Side-chain substitutions in a minibinder against a Slackia dinitrogenase iron-molybdenum cofactor protein

The surface covered by the binder comprised two helices and an adjoining loop of the dinitrogenase iron-molybdenum cofactor protein from Slackia. Small and nonpolar residues lay there alongside several charged side chains. All structures and outcomes described here were computed, and none was measured experimentally.

Target sequence: MTETIAIPYDNGNIDQHFGHAAQYKIYDVENGAITASRVIEDEGEGHARKIATMLGLGVTTVICGGIGMPAIEGMQKKDVEIYTSISGDADEAVKKYLSGDLPHIIKGHTHGAGGCHHEH

Starting binder sequence: MSYEEFKEEMKRVFPPEQDEYIDKFMEELAREVGKRLLELVGEELFPLLVEDFREYYRRKKAAQ

Structure prediction before any mutation:
Amino acid sequence: MTETIAIPYDNGNIDQHFGHAAQYKIYDVENGAITASRVIEDEGEGHARKIATMLGLGVTTVICGGIGMPAIEGMQKKDVEIYTSISGDADEAVKKYLSGDLPHIIKGHTHGAGGCHHEH
Amino acid sequence: MSYEEFKEEMKRVFPPEQDEYIDKFMEELAREVGKRLLELVGEELFPLLVEDFREYYRRKKAAQ
């Protein structure tokens, strides 16, 4: 079983602004173990474009901090699993995800008042 | 390797009088790859692309 995980990245930590992050750390996972990782640059803005980039890289899971509900919904429509409201060290978050210990929070923000909408 | 670093490596492979052709080649390549990658947005993410443009336009207007 293979997975590709993307995390908006800032010098070791999860960047808290998905659509504005300048870097992403990409983890290749095979049979529950990280086999490789790399940091890619993505200095441009735009949520749809960043999602398209991740799809093109074969990303199946995103672990992030803050993100808007439309972007969450977009990833879900493209069958990308998403974990939100995660902070701290990116490598540690992936390890927690792989061990089943990462909280599965799907919460997005909107202008004014944020509502979390999650459909399964 | 960044796009600019990749382009500089290309220029190291060929004679310097070809630099302008390498620039054009790389721009054309990036444009086509970008179009194909953007197609992954599809109709499903089109509303998100609309929001991206609104933000882009607002920033560009503010910079004038």

The 64-residue binder initially engaged the target through its third helix. Binder Leu37, Leu40, Val41, Leu45, Leu48 and Leu49 supplied nonpolar contacts, while Asp52 hydrogen-bonded to the backbone of target His47 and Ala48. Each candidate carried substitutions in the baseline, the best binder up to that point, and these were discarded unless stated otherwise.

(1) Against the starting design, Val13 to Glu, Lys24 to Glu and Glu44 to Ala were predicted to give a far better binder. Ala44 traded a salt bridge with target Lys78 for packing against target Lys77 and Lys78, while positions 13 and 24 stayed outside the interface. Some third-helix contacts lapsed, but binder Leu29 and Glu32, on the second helix, reached target Arg49, the glutamate forming a salt bridge. No substitution could be credited individually, and all three entered the baseline.

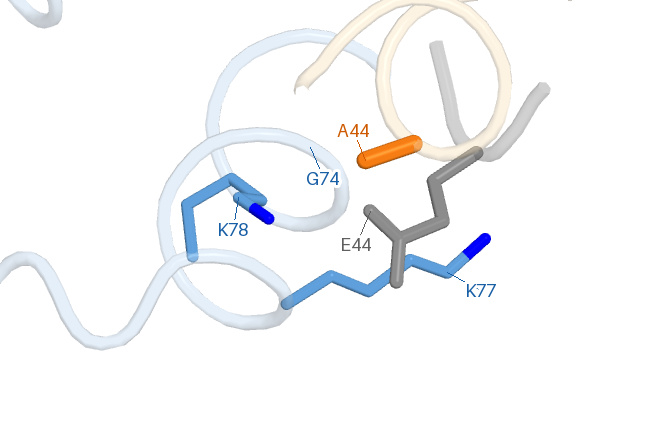
Glu44 to Ala is shown beside target Gly74, Lys77 and Lys78, with the old side chain gray, the new one orange and target residues blue. Throughout, dashed lines are the polar contacts of just the one model drawn; the text goes by what most predictions agree on, which may be fewer bonds.

(2) The variant carrying Ala44 to Asn and Leu48 to Ile was predicted to bind far less tightly than the baseline. Leu48 had rested against target Ala48, Pro70 and Ala71, where isoleucine's branching near the backbone may fit poorly. However, the variant could not be placed reliably, and Asn44 may have contributed.

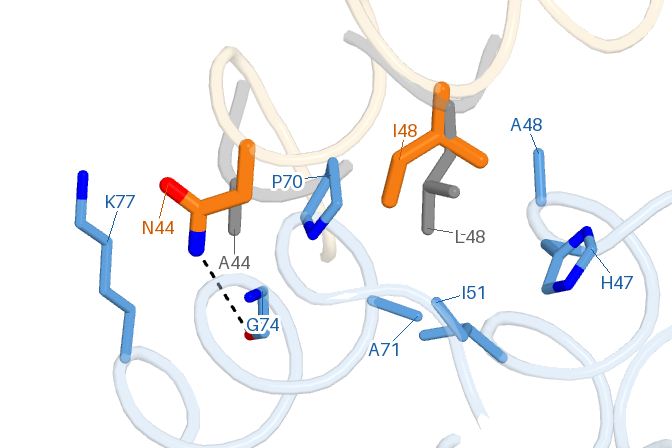
Leu48 to Ile and Ala44 to Asn are shown with target Ala48, Pro70, Ala71 and Lys77.

(3) Leu45 to Lys with Asp52 to Ala was expected to be highly detrimental to binding. No dependable arrangement emerged. The pair put a charge where leucine had met target Ala48, Ile51, Ala52 and Gly74, and removed the aspartate's hydrogen bonds; either could have been costly.

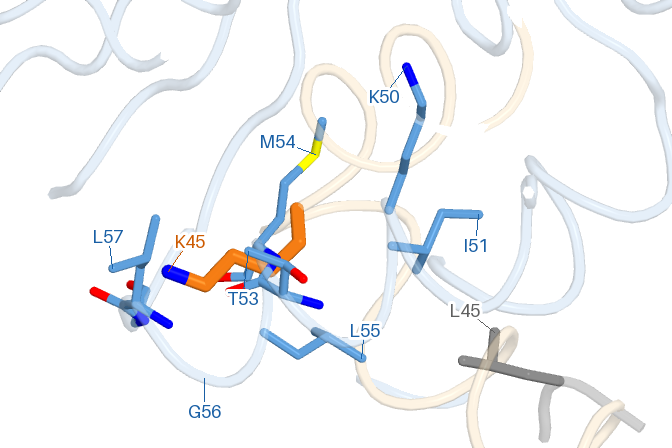
Leu45 to Lys is shown with the variant laid onto the earlier design's pose, alongside target Ile51, Met54 and Leu55.

(4) When Leu45 to Thr was introduced alone, the modelled complex was far weaker. Its geometry was uncertain, but the shorter, polar threonine probably could not fill leucine's nonpolar site between the two target helices.

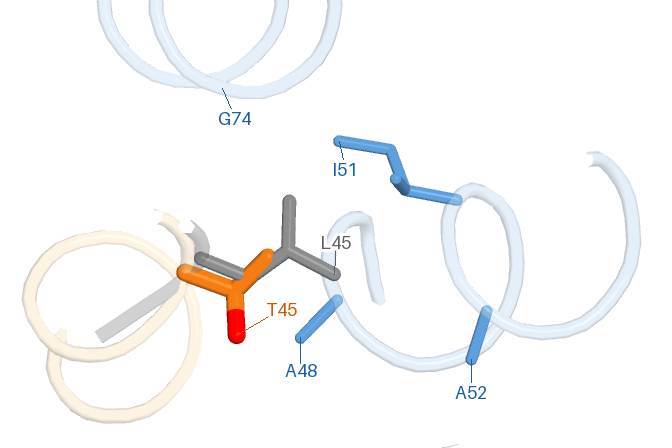
Leu45 to Thr is shown with target Ala48, Ile51, Ala52 and Gly74.

(5) Grafting Leu29 to Tyr and Leu48 to Tyr onto the baseline greatly loosened its predicted grip. The leucines had contacted target Arg49 and the patch around target Pro70, respectively. Either ring may have been too bulky, although no trustworthy structure was available to show this.

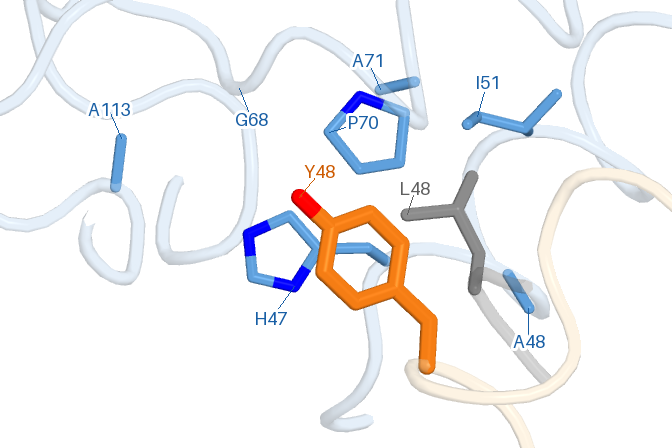
Leu48 to Tyr is shown with target His47, Ala48, Pro70 and Ala71.

(6) Judged against the baseline, Leu37 to Phe conferred greatly diminished predicted binding. Leu37 had lain against target Ala52 and Gly56, and the variant had no well-defined position. Such small residues bring a partner close to the helix backbone, perhaps leaving too little room for a rigid ring.

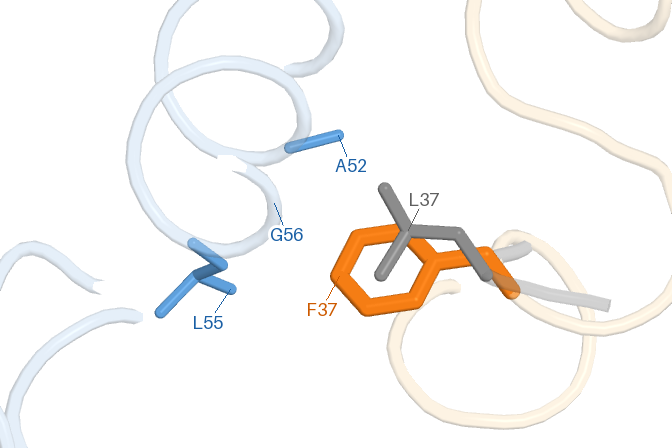
Leu37 to Phe is shown with target Ala52, Leu55 and Gly56.

(7) Leu49 to Ile with Asp52 to Thr was predicted to leave a far poorer binder. Both original residues had contacted target Ala48, and the new complex could not be modelled with confidence. Aspartate suits the exposed backbone amides at the start of a helix, a role that neutral threonine probably filled badly, although its effect was not isolated.

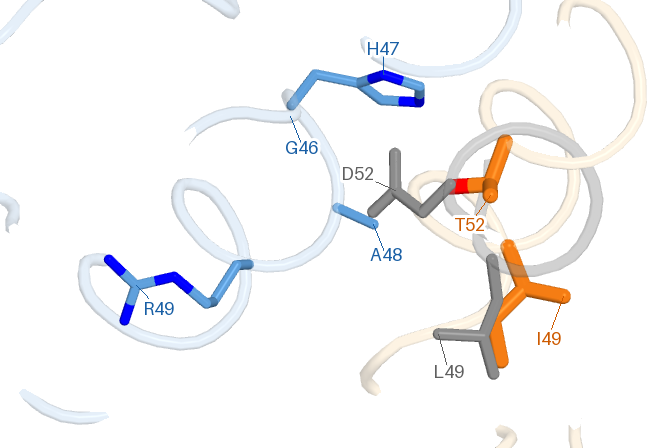
Asp52 to Thr and Leu49 to Ile are shown with target Gly46, His47, Ala48 and Arg49.

(8) The candidate with Leu37 to Ile and Leu49 to Asp was computed to bind far less tightly. Ile37 preserved the contacts with target Ala52 and Gly56, but Asp49 only grazed target Ala48, and binder Arg59 lost a salt bridge to target Glu45. Reduced nonpolar cover over the target's Ala48 was one plausible cause.

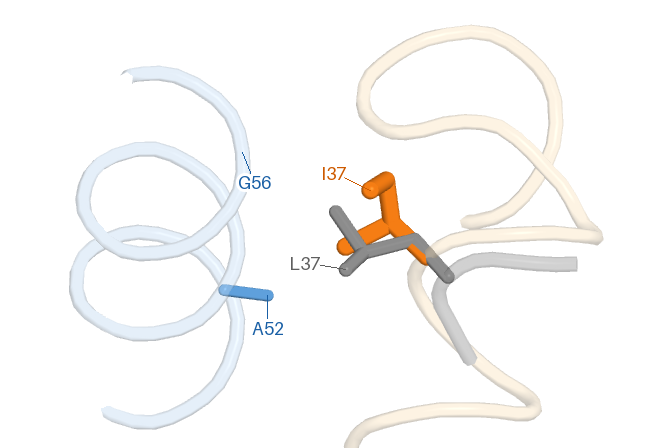
Leu37 to Ile is shown with target Ala52 and Gly56.

(9) Leu40 to Tyr with Gly42 to Ala was expected to benefit binding, and both joined the baseline. Tyr40 kept the backbone hydrogen bond to target Lys78 and added packing against that residue, whose long aliphatic stem suits an aromatic partner. Binder Leu45 lost contact with target Ala52. Ala42 made no lasting target contact but may have stabilised the third helix, so the credit could not be divided.

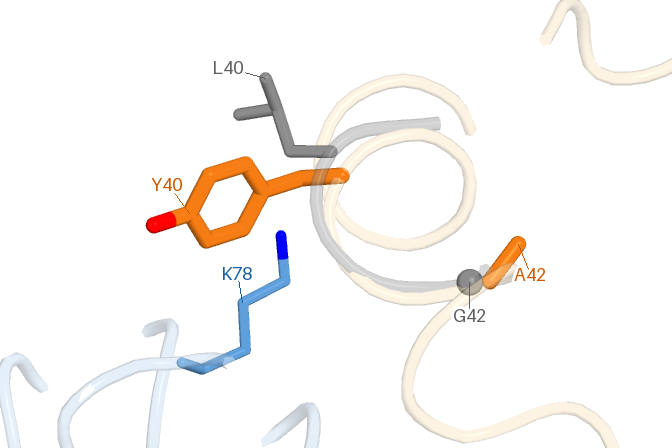
Leu40 to Tyr and Gly42 to Ala are shown with target Lys78.

(10) When Leu29 to Ala, Ala44 to Leu and Leu45 to Ile were introduced, the predicted complex was much weaker. Its arrangement remained unresolved. Lost packing at target Arg49, crowding near target Lys77 and altered branching beside target Ile51 were all possible explanations.

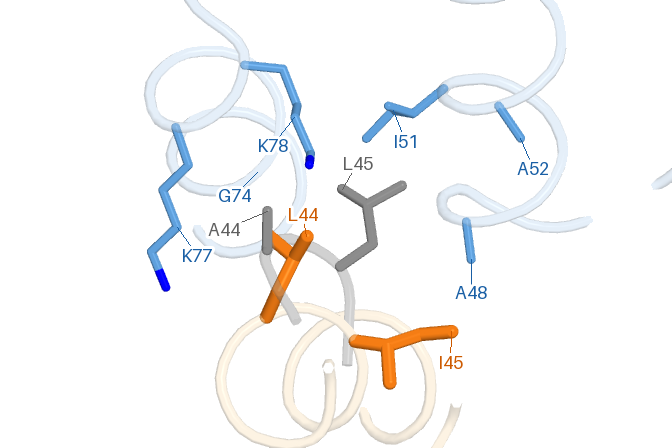
Ala44 to Leu and Leu45 to Ile are shown with target Ile51, Gly74, Lys77 and Lys78.

(11) Adding Glu32 to Lys, Tyr40 to Lys and Leu45 to Phe to the baseline sharply loosened its modelled grip. Lys32 replaced the salt bridge to target Arg49 with a close like charge, and Lys40 retained only the backbone hydrogen bond to target Lys78. Phe45 reached further, to target Leu55 and Met75 among others, but this broader contact did not rescue the combination.

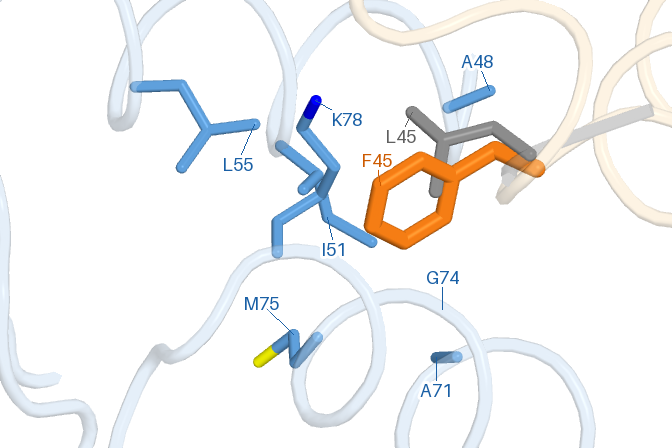
Leu45 to Phe is shown with target Ile51, Leu55, Gly74 and Met75.

(12) Relative to the baseline, Leu37 to Lys with Tyr40 to Glu conferred much poorer predicted binding. Lys37 scarcely reached target Ala52, Leu55 and Gly56, a patch offering no partner for its charge. Glu40 kept the backbone hydrogen bond but formed no salt bridge with target Lys78. Lost packing at either position may have been responsible.

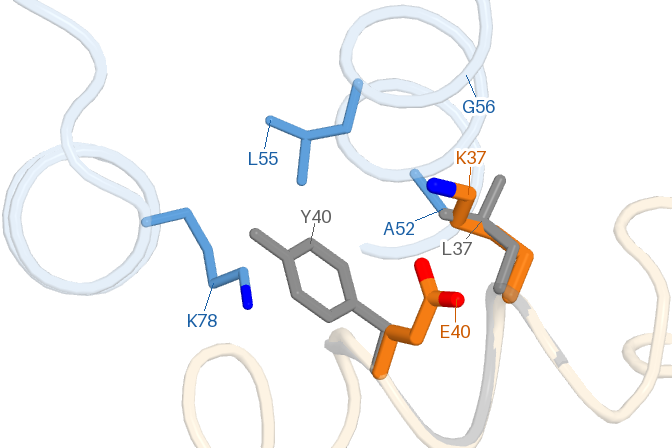
Leu37 to Lys and Tyr40 to Glu are shown with target Ala52, Leu55, Gly56 and Lys78.

(13) Against the baseline, Val41 to Ala was predicted to give a poorer binder. Valine had sat against target Leu55, which alanine merely brushed. Binder Leu37 gained contact with that leucine, apparently without compensating, and binder Glu32 lost its packing against target Arg49.

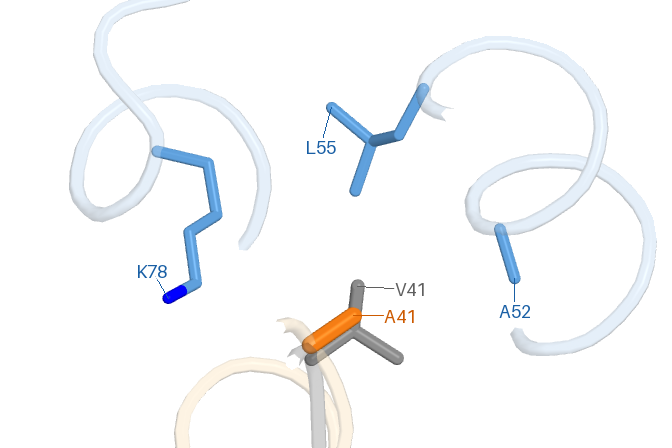
Val41 to Ala is shown with target Ala52, Leu55 and Lys78.

(14) The variant combining Val33 to Phe, Tyr40 to Lys and Ala44 to Asp was predicted to bind far less tightly. Phe33, on the second helix, extended its contact from target Ala52 to Arg49 and Thr53, and Asp44 formed a salt bridge with target Lys78. These gains may have been outweighed: the tyrosine's packing disappeared, binder Leu37 left target Gly56, and binder Glu32 approached the like charge of target Asp42.

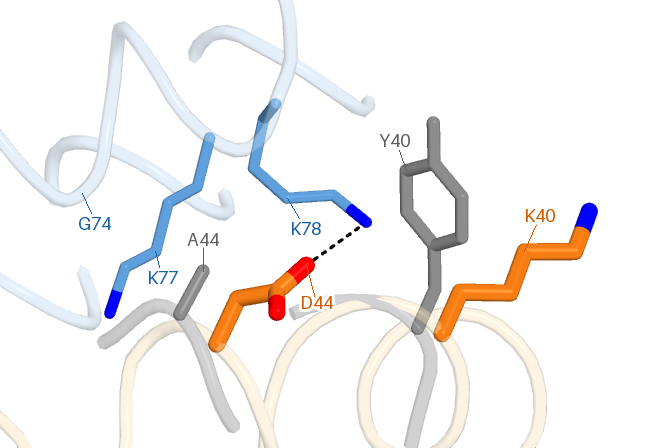
Ala44 to Asp and Tyr40 to Lys are shown with target Gly74, Lys77 and Lys78.

(15) Leu49 to Phe was expected to be beneficial for binding and was carried into the baseline. Both side chains lay against target Ala48, so the contacts alone did not explain the gain. The broader ring may have covered the alanine more completely.

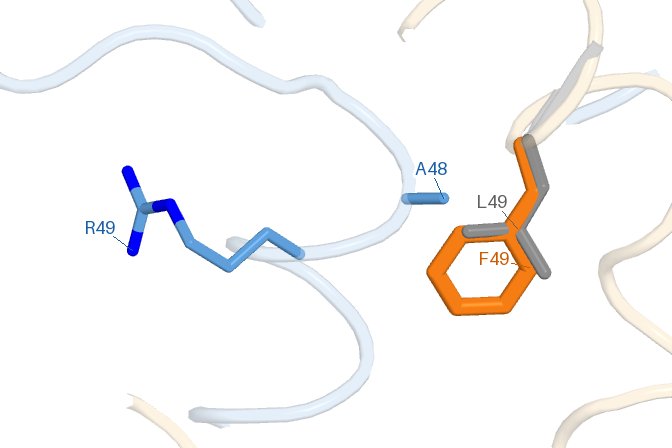
Leu49 to Phe is shown with target Ala48 and Arg49.

(16) When Val41 to Trp, Phe49 to Asp and Arg59 to Asn were introduced, the computed complex was far weaker. The binder shifted: Trp41 met target Ile51, Leu55, Gly74 and Lys78, whereas valine's contacts had become marginal, and binder Asp52 gained a hydrogen bond to target His47. However, Asp49 hardly reached target Ala48, and Asn59 gave up the salt bridge to target Glu45, losses that may have dominated.

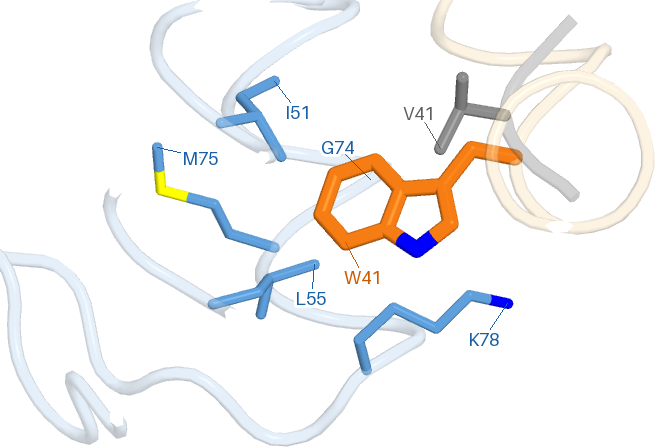
Val41 to Trp is shown with the old binder laid onto the new pose, alongside target Ile51, Leu55, Gly74 and Lys78.

(17) Grafting Ala44 to Trp, Asp52 to Tyr and Arg59 to Asn onto the baseline greatly weakened its predicted hold. No reliable placement was obtained. Large rings may have been unsuited both to alanine's site beside target Gly74 and to aspartate's hydrogen-bonding site, while asparagine lacked the charge to pair with target Glu45.

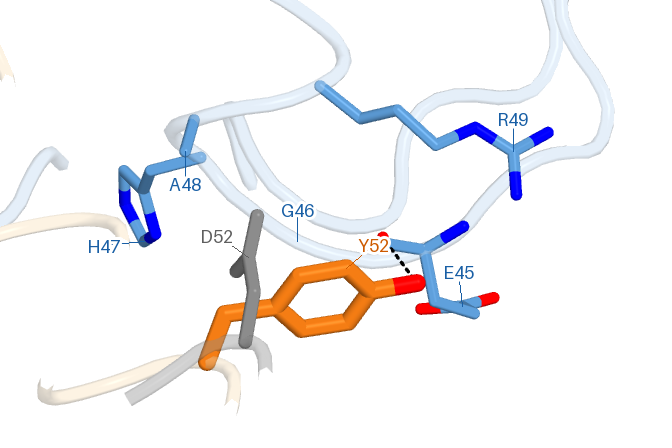
Asp52 to Tyr is shown with target Gly46, His47, Ala48 and Arg49.

The best design overall was candidate 15, predicted to bind far better than the start. It carried Val13 to Glu, Lys24 to Glu, Leu40 to Tyr, Gly42 to Ala, Glu44 to Ala and Leu49 to Phe.

Final binder sequence: MSYEEFKEEMKREFPPEQDEYIDEFMEELAREVGKRLLEYVAEALFPLFVEDFREYYRRKKAAQ

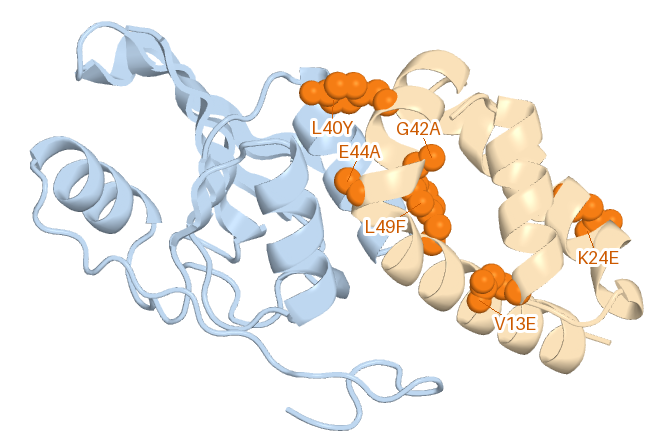
The final complex is shown with the target pale blue, the binder pale orange and side chains differing from the start as orange spheres.

The predictions favored a closely fitted nonpolar face on the binder's third helix. Single substitutions supported leucine at position 37 against target Ala52 and Gly56, leucine at 45 between the target helices, valine over alanine at 41, and phenylalanine over leucine at 49 against target Ala48. Combined substitutions suggested, less directly, keeping binder Leu48 beside target Pro70, with a small Ala44 and an aromatic Tyr40 beside target Lys78. Around this face, the favored design used Asp52 to hydrogen-bond to the backbone of target His47 through Arg49, Leu29 and Glu32 to engage target Arg49, and Arg59 to pair with target Glu45. The predictions disfavored phenylalanine at binder position 37 and threonine at 45, along with combinations that placed charge at 37, 45 or 49, reversed the charge at 32, or replaced Leu48 or Asp52.